# Side-chain swaps in a minibinder for an isoprenyl transferase

On this isoprenyl transferase from Actinomycetes, the binder covers a surface of helices, loops and a short stretch of strand. Much of it is hydrophobic, with charged side chains scattered among leucines, alanines and valines. The 65-residue minibinder meets it mainly with its second and third helices. All structures and binding effects here are predicted by computer, not measured in a lab.

Target sequence: MTNHDNGTAGKAARRPERTVVPVDDDRSLPVPEHVAVILDGNRRWAEIHDVPVVDAYRLGATRVRELMVACDDARIPFVTVWALSKDNLRRGAASVRVIAEAVTAELVAMAETRRWRIRVLGSVADLPADAARTLREVVRTTEDCAGAVLNVAVAYSGRSDIAAAAAALLTGAQPAGLDVAEVEHRLVRGLSTAGQPDIDLLIRTAGEQRLSDFMLWQAAHAELYFTETLWPDFENKHFELALRWYGQRHRRYGE

Starting binder: MFERLEALAKNGTVETESEFIQAFLDTIKELEEAGEPNDESIQRFIELLVMFLENALEDKIRRLQ

The predicted pose of the binder on its target:
Amino acid sequence: MTNHDNGTAGKAARRPERTVVPVDDDRSLPVPEHVAVILDGNRRWAEIHDVPVVDAYRLGATRVRELMVACDDARIPFVTVWALSKDNLRRGAASVRVIAEAVTAELVAMAETRRWRIRVLGSVADLPADAARTLREVVRTTEDCAGAVLNVAVAYSGRSDIAAAAAALLTGAQPAGLDVAEVEHRLVRGLSTAGQPDIDLLIRTAGEQRLSDFMLWQAAHAELYFTETLWPDFENKHFELALRWYGQRHRRYGE
Amino acid sequence: MFERLEALAKNGTVETESEFIQAFLDTIKELEEAGEPNDESIQRFIELLVMFLENALEDKIRRLQ
């Protein structure tokens, strides 16, 4: 009972702060402007730990919040995570509902911090109705937040994203005067990530070395970082390794 | 006339992206002169763009080994 004033009055807790950011030498290494993560390994983690799969998704959801804090500290303004694929929807309605509840609960908590602009990419309507409503409210209430942008891909398909952008180009365009750069610009404007930079660093956890229909256009020039670490085990130290790896690949002389 | 676009899609790499987009433009111009596009040709463009991007990413991943 002795620490309640320090905890409740904890102005220091308001600045939990630069736990991730090394200060000195890393100012010379570039950081990505847009980080994407394929959050893989939750089911394997649950199996290894002999716990319900929802426990892995709940822990994994808190790892997304930790990632956003680390990105703020590193001044990385755009983050995209793949929370639920179309293949995940084939696992049956009860399993999808439990996973959607865990993901949306964390997104609500993150929205309540008033730090991050949260966007949803993909097909929200394919989720259980209460999860879809919750995600739409998270998007609406965080629209004016000034911190990093978090894109949450749910029921996302890279093919569908490209199809919509290409259809818009082909049905509305006057292509006779276009050059390569303008076609690329118009395709980018039609993608779900319009107005954001392309992905500079894409991380996939749990050992698979492929993108599985994730961000086909946006990741074309990304550095690809594949790690064996399962998503619920992916902590700030693992992210720092990925960022250092990225910076060394993009080292700029005298910067 | 999708022959060049198909060849570039099948052999897609990050380095051939500009060439693919140029072939994409050339094919659009041919279809406009013929009074297109229609739904079938639009679907073909989408298929080839996806194929190009998937192959370019697979090539990039293969080179990481």

Each design is built from the current lead, the best so far, and compared with it. Swaps are always in the binder, and residues numbered above 65 belong to the target.

## Phe45 to Leu

Q: Phe45, on the binder's third helix, rests against target Leu170. What does leucine do here?

A: The modelled interface improves, making this the current lead. Leu45 keeps the Leu170 contact, and binder Ile46 now reaches Ala167. The smaller side chain may let the helix settle more snugly.

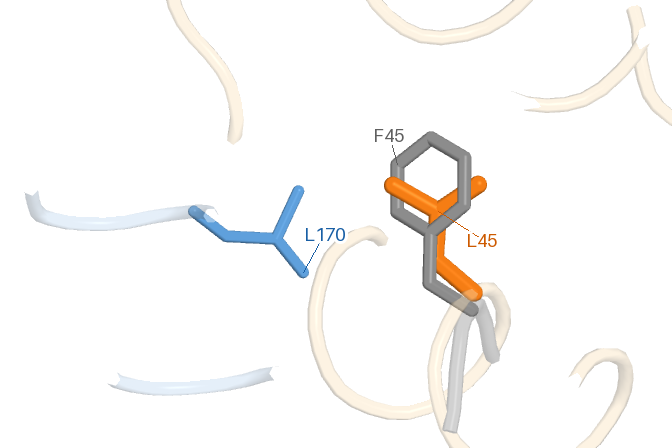
Phe45 to Leu beside target Leu170, with the old side chain gray, the new one orange and the target blue. The close-ups each come from a single predicted structure, whose polar contacts are dashed; a bond that most other predictions lack is treated as absent in the text.

## Leu45 to Tyr

Q: Leu45 now lies against Leu170. What if it becomes tyrosine?

A: The design ranks far lower, so leucine stays. Tyr45 still meets Leu170, but binder Ile46 loses Ala167. Despite gains elsewhere, a bulky ring seems to suit this spot less well.

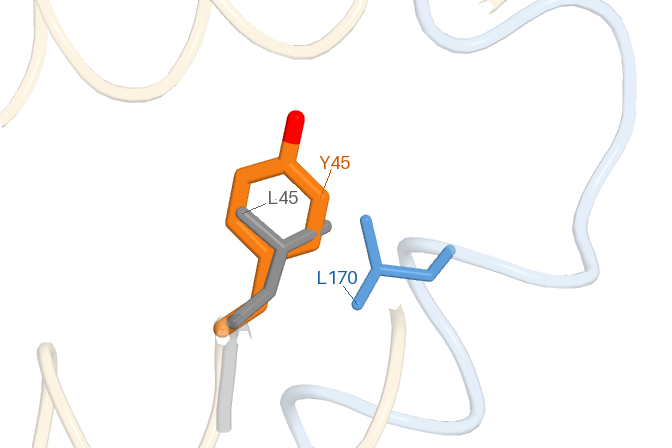
Leu45 to Tyr beside target Leu170.

## Val14 to Tyr, Ile21 to Val, Gln22 to Val

Q: Loop residue Val14 grazes Ala220 and His221. On the second helix, Ile21 touches Val180, Val183 and Trp217, and Gln22 touches Val180. How do a tyrosine and two valines fare?

A: They are predicted to bind far worse and are dropped. Tyr14 meets Ala220, but Val21 keeps only Val180, which Val22 hardly reaches. Shortening the helix's side chains probably loosens the fit, though no swap is isolated.

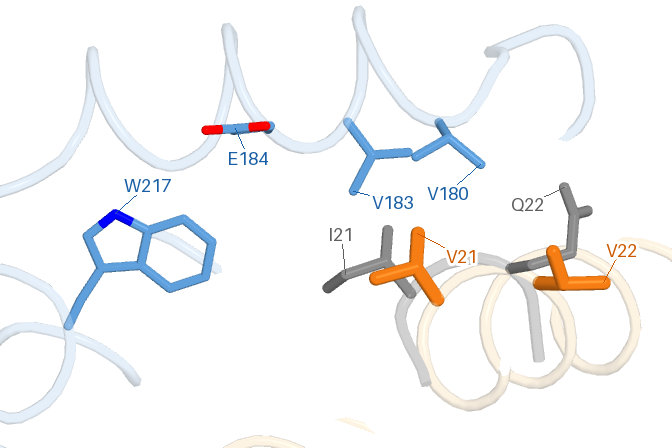
Ile21 to Val and Gln22 to Val, with target Val180, Val183, Glu184 and Trp217.

## Gln22 to Val, Glu54 to Val, Gln65 to Ser

Q: Gln22 touches Val180, third-helix Glu54 forms a salt bridge with Arg159, and terminal Gln65 hydrogen-bonds to Gln209. What about two valines and a serine?

A: The modelled interface deteriorates sharply, and the lead stands. Val54 retains a Leu216 contact, but the salt bridge and hydrogen bond vanish, and Val22 only skims Val180. Any of these losses could contribute.

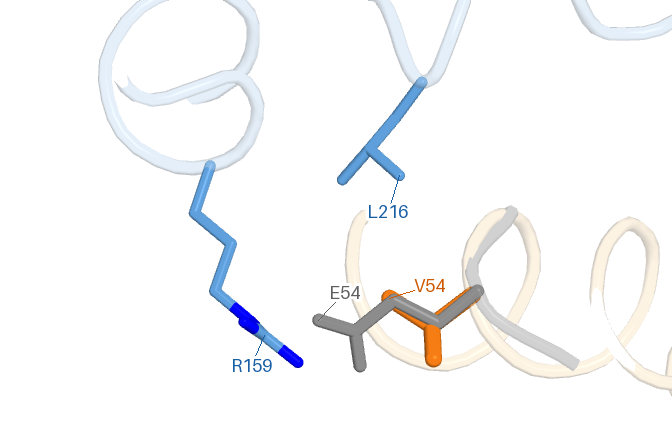
Glu54 to Val, with target Arg159 and Leu216.

## Glu17 to Phe

Q: Glu17, on the second helix, hydrogen-bonds to His221 and sits near Glu184, another negative charge. How does phenylalanine compare?

A: It ranks about the same and is not kept. The ring lies against Trp217, Ala220 and His221. New packing and reduced repulsion may just offset the lost hydrogen bond.

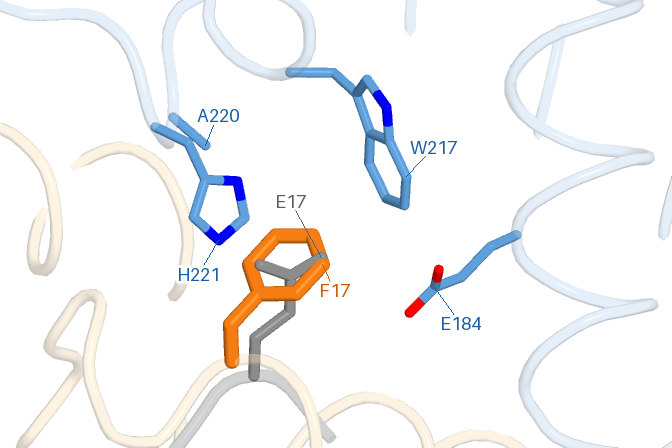
Glu17 to Phe among target Glu184, Trp217, Ala220 and His221.

## Phe24 to Asn, Ile46 to Leu, Leu64 to Ile

Q: Second-helix Phe24 touches Leu170. On the third helix, Ile46 covers Ala163, Ala166 and Ala167, and Leu64 meets Leu224. What happens with asparagine, leucine and isoleucine, respectively?

A: This design ranks far lower and is discarded. It has no reliable placement on the target, so contacts cannot explain the result.

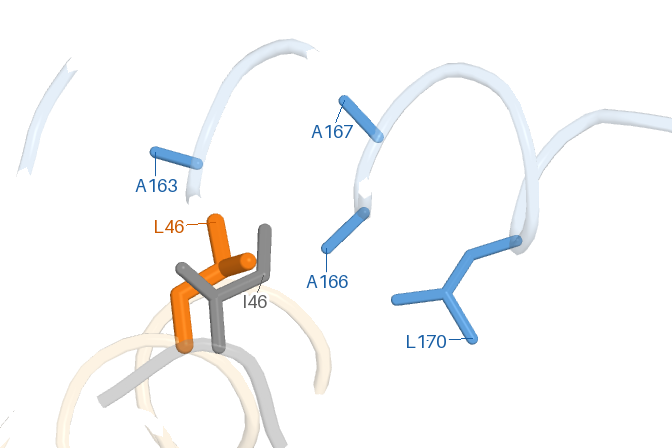
Ile46 to Leu, with target Ala163, Ala166, Ala167 and Leu170.

## Ile42 to Thr

Q: Ile42, early in the third helix, also leans on Leu170. What does a smaller, polar threonine change?

A: Predicted binding is about level, and Ile42 stays. Thr42 still touches Leu170, although binder Phe24 no longer does. The position appears to tolerate some polarity.

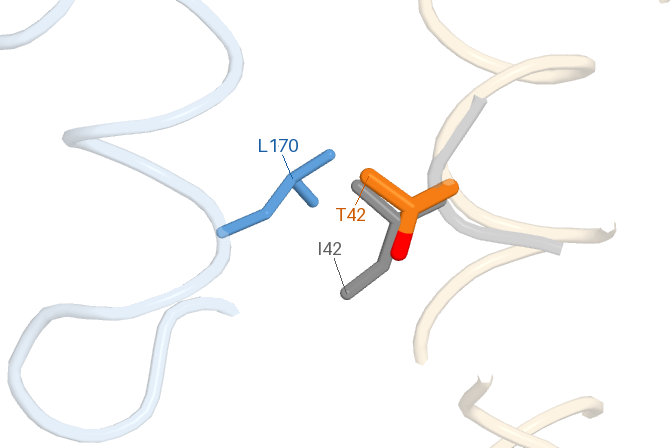
Ile42 to Thr next to target Leu170.

## Leu53 to Phe

Q: Midway along the third helix, Leu53 contacts Ile162 and Trp217. What if it becomes phenylalanine?

A: The swap is predicted to stabilize the complex and joins the current lead. Phe53 keeps those partners and adds Leu216 and Ala220. The larger ring likely fills this hydrophobic patch more completely.

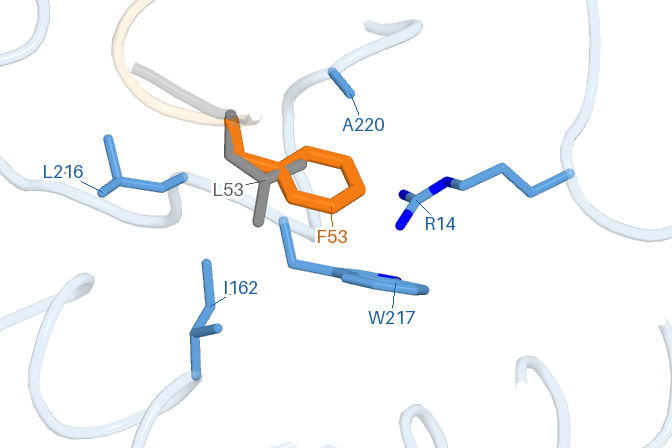
Leu53 to Phe among target Ile162, Leu216, Trp217 and Ala220.

## Ile46 to Leu

Q: In the current lead, Ile46 sits on Ala163 and Ala167. How does its isomer leucine do alone?

A: It is predicted to bind far worse, so isoleucine remains. Leu46 trades Ala163 for Ala166, and binder Leu25 loses Val180. These shifts look modest for so large a drop, but isoleucine's branching near the backbone may fit the alanine surface better.

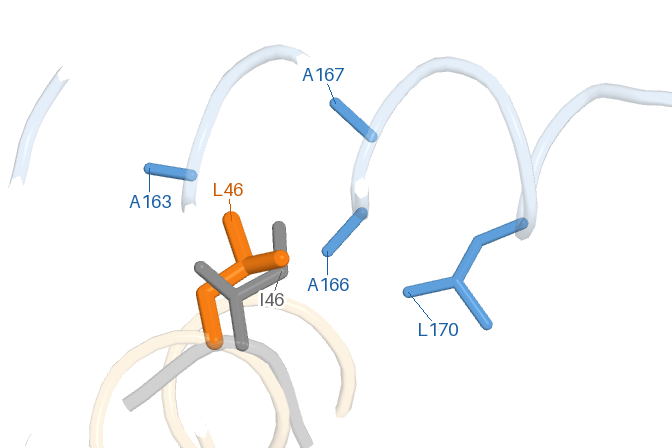
Ile46 to Leu against target Ala163, Ala166, Ala167 and Leu170.

## Val14 to Gln

Q: Val14 touches His221 from a binder loop. What does glutamine bring?

A: The ranking hardly moves, and valine stays. Gln14 keeps the contact and hydrogen-bonds to His221, perhaps merely replacing bonds to water.

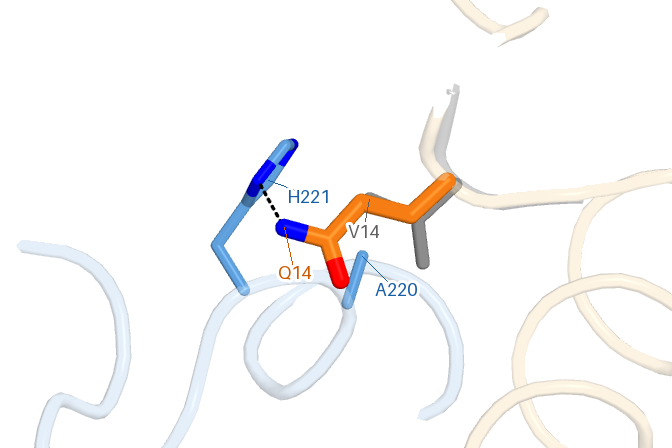
Val14 to Gln near target Ala220 and His221.

## Glu17 to Ser, Leu25 to Trp, Leu49 to Tyr

Q: Glu17 bonds to His221, second-helix Leu25 contacts Leu178, Asp179, Val180 and Val183, and third-helix Leu49 meets Ile162 and Leu187. How do serine, tryptophan and tyrosine fare in their places?

A: The design ranks far lower and is set aside, with no dependable model of the complex. Large rings may crowd the leucine sites, but no contacts are available to confirm that.

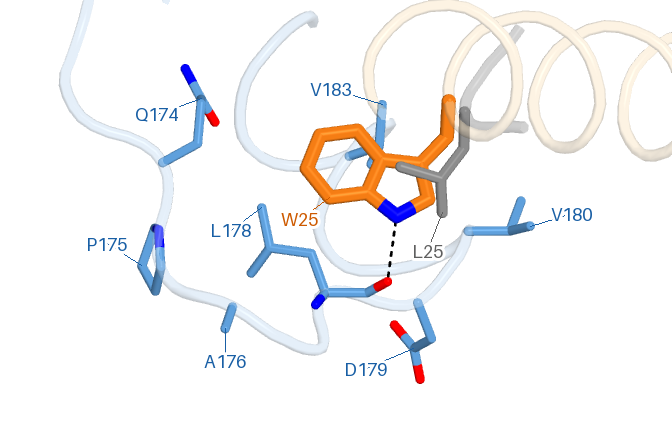
Leu25 to Trp, with target Leu178, Asp179, Val180 and Val183.

## Phe24 to Leu, Ile46 to Glu, Phe53 to Ile

Q: Phe24 brushes Leu169, Leu170 and Val183, Ile46 covers Ala163 and Ala167, and Phe53 spans Ile162, Leu216, Trp217 and Ala220. What follows from leucine, glutamate and isoleucine?

A: Together they are predicted to destabilize the complex, and none is kept. Leu24 settles against Leu169 and Val183, but Glu46 loses Ala167, and Ile53 loses Ile162 and Ala220. A charge facing alanines and a less filled patch are both plausible costs.

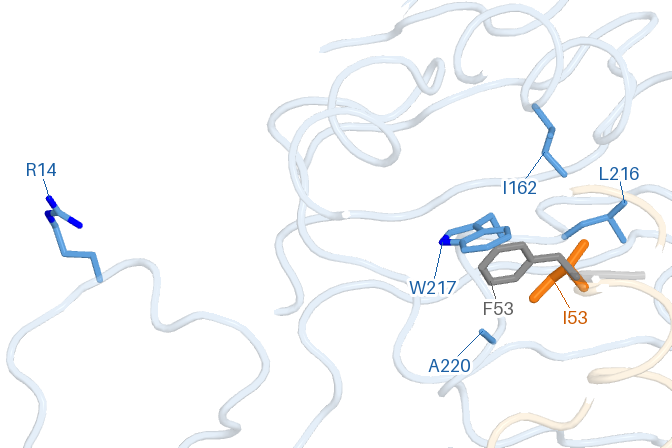
Phe53 to Ile among target Ile162, Leu216, Trp217 and Ala220.

## Leu45 to Arg, Phe53 to Leu, Leu64 to Lys

Q: Leu45 touches Leu170, Phe53 occupies the patch by Trp217, and Leu64 meets Leu224. What about arginine, leucine and lysine, in that order?

A: Predicted binding is far worse, and the lead is unchanged. No trustworthy bound arrangement emerges. Undoing the earlier gain at position 53 probably hurts, as may placing charges against the target's leucines.

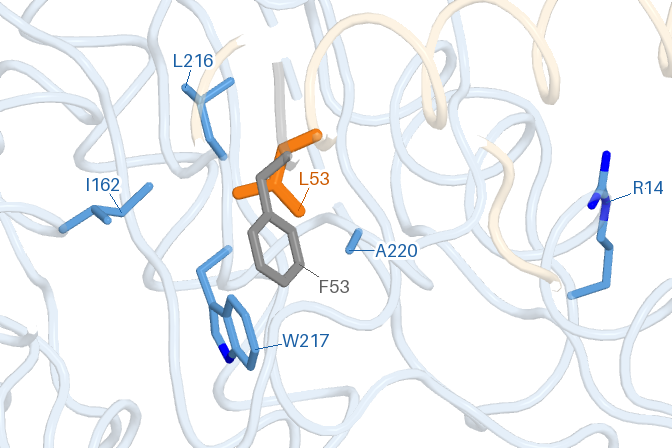
Phe53 to Leu, with target Ile162, Leu216, Trp217 and Ala220.

## Glu17 to Leu

Q: Glu17 still bonds to His221 near the like-charged Glu184. How does leucine compare?

A: It ranks roughly level and is not adopted. Leu17 only grazes Glu184 and His221. Again, losing both a repulsion and a hydrogen bond may be an even trade.

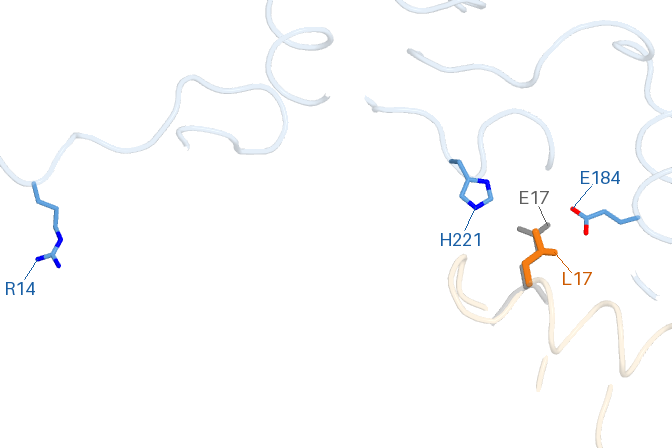
Glu17 to Leu near target Arg14, Glu184 and His221.

## Glu17 to Phe, Ile21 to Leu, Pro37 to Tyr

Q: Glu17 bonds to His221, Ile21 touches Val180, Val183 and Glu184, and loop residue Pro37 has no lasting target contact. What do phenylalanine, leucine and tyrosine do together?

A: The design ranks higher and becomes the current lead. Phe17 lies against Glu184 and Trp217, and Leu21 against Val180 and Glu184. Tyr37 touches Leu170 and hydrogen-bonds to its backbone. That new anchor is a plausible contributor, since Phe17 alone was neutral earlier, but the credit belongs to the set.

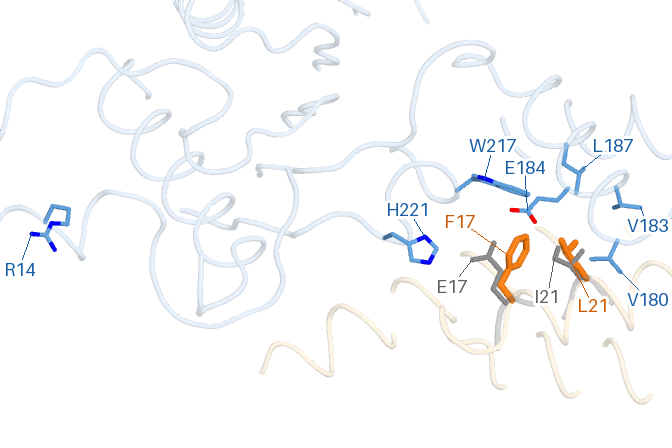
Ile21 to Leu and Glu17 to Phe, with target Val180, Val183, Glu184, Trp217 and His221.

## Lys60 to Arg, Ile61 to Arg, Leu64 to Phe

Q: Late in the third helix, Lys60 hydrogen-bonds to the backbone of Ala220 and Ala222, and Ile61 touches Arg210. Both join Leu64 against Leu224. How do two arginines and a phenylalanine fare?

A: The modelled interface deteriorates, so the lead holds. Arg60 keeps the backbone bonds but leaves Leu224, while Arg61 and Phe64 make only glancing contacts. Looser packing around Leu224 is a likely cause.

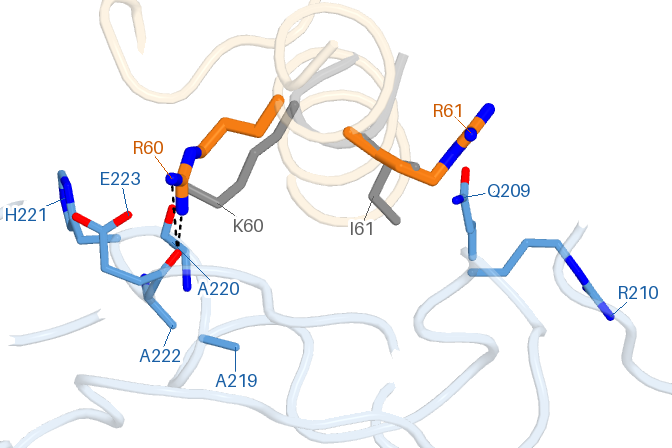
Lys60 to Arg and Ile61 to Arg, with target Gln209, Arg210, Ala220, His221 and Ala222.

## Arg4 to Lys, Ile42 to Lys, Leu57 to Ile

Q: First-helix Arg4 has no consistent target partner, Ile42 touches Leu170, and third-helix Leu57 contacts Leu211, Leu216 and Ala220. What changes with two lysines and an isoleucine?

A: Predicted binding stays about the same, and the swaps are left out. Lys4 remains unengaged, Lys42 meets Leu170, and Ile57 loses only Ala220. Lysine's hydrocarbon stem may stand in for isoleucine at position 42.

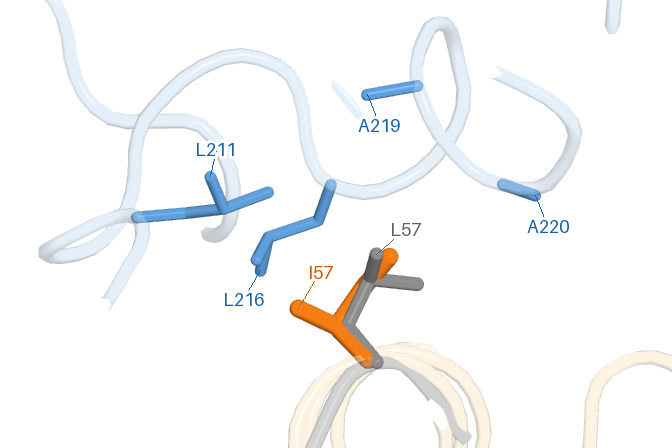
Leu57 to Ile beside target Leu211, Leu216, Ala219 and Ala220.

## Leu64 to Tyr

Q: Leu64 rests on Leu224 in the target's strand. What does tyrosine do there?

A: The design ranks about even, and leucine stays. Tyr64 keeps Leu224, hydrogen-bonds to its backbone and reaches Trp245. The contacts do not explain why this brings no gain.

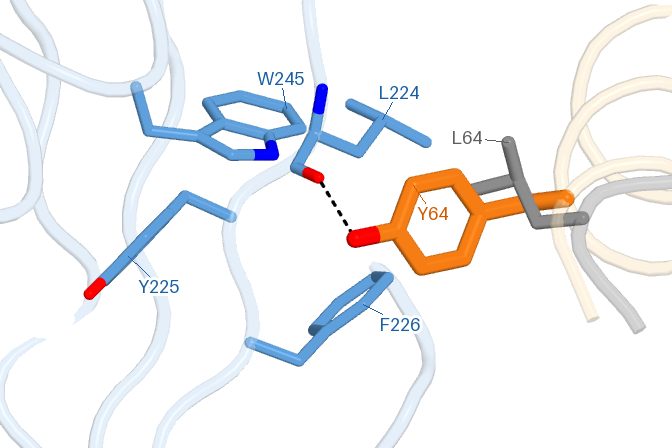
Leu64 to Tyr, with target Leu224, Tyr225, Phe226 and Trp245.

## The resulting binder

The best design overall combines Phe45 to Leu, Leu53 to Phe, Glu17 to Phe, Ile21 to Leu and Pro37 to Tyr. It ranks far higher than the start, and its interface is predicted with confidence.

Final sequence: MFERLEALAKNGTVETFSEFLQAFLDTIKELEEAGEYNDESIQRLIELLVMFFENALEDKIRRLQ

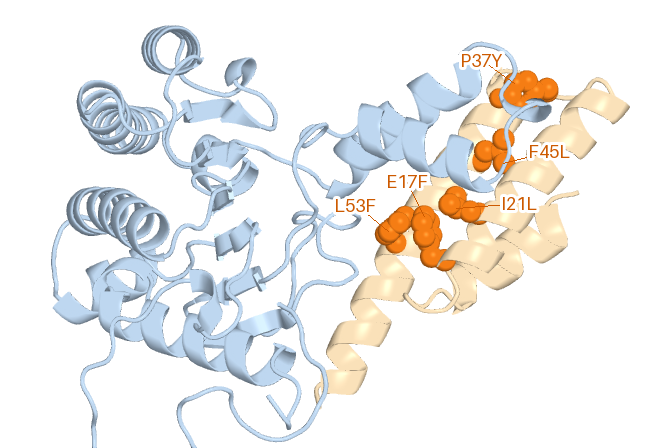
The final complex, with the target pale blue, the binder pale orange and side chains that differ from the start as orange spheres.

## What this target wants

The predictions favor a closely fitted hydrophobic face on the binder's third helix. Single swaps give the clearest evidence: leucine over an aromatic ring at 45 against Leu170, isoleucine over leucine at 46 against the alanines, and phenylalanine at 53 beside Ile162 and Trp217. Leu49, Val50, Leu57, Ile61 and Leu64 complete that face.

On the second helix, Leu21 and Leu25 cover Val180. Phe17, Leu21 and the loop's Tyr37 are favored as a group. Polar anchors in the best model include Glu54's salt bridge to Arg159 and hydrogen bonds from Tyr37 and Lys60 to the target backbone. Position 42 tolerates polar side chains, while extra hydrogen bonds from 14 or 64 bring no predicted benefit.

With less certainty, because these swaps come in groups, the predictions argue against valine at 21, 22 or 54, large rings at 25 or 49, and charges at 45, 46, 61 or 64.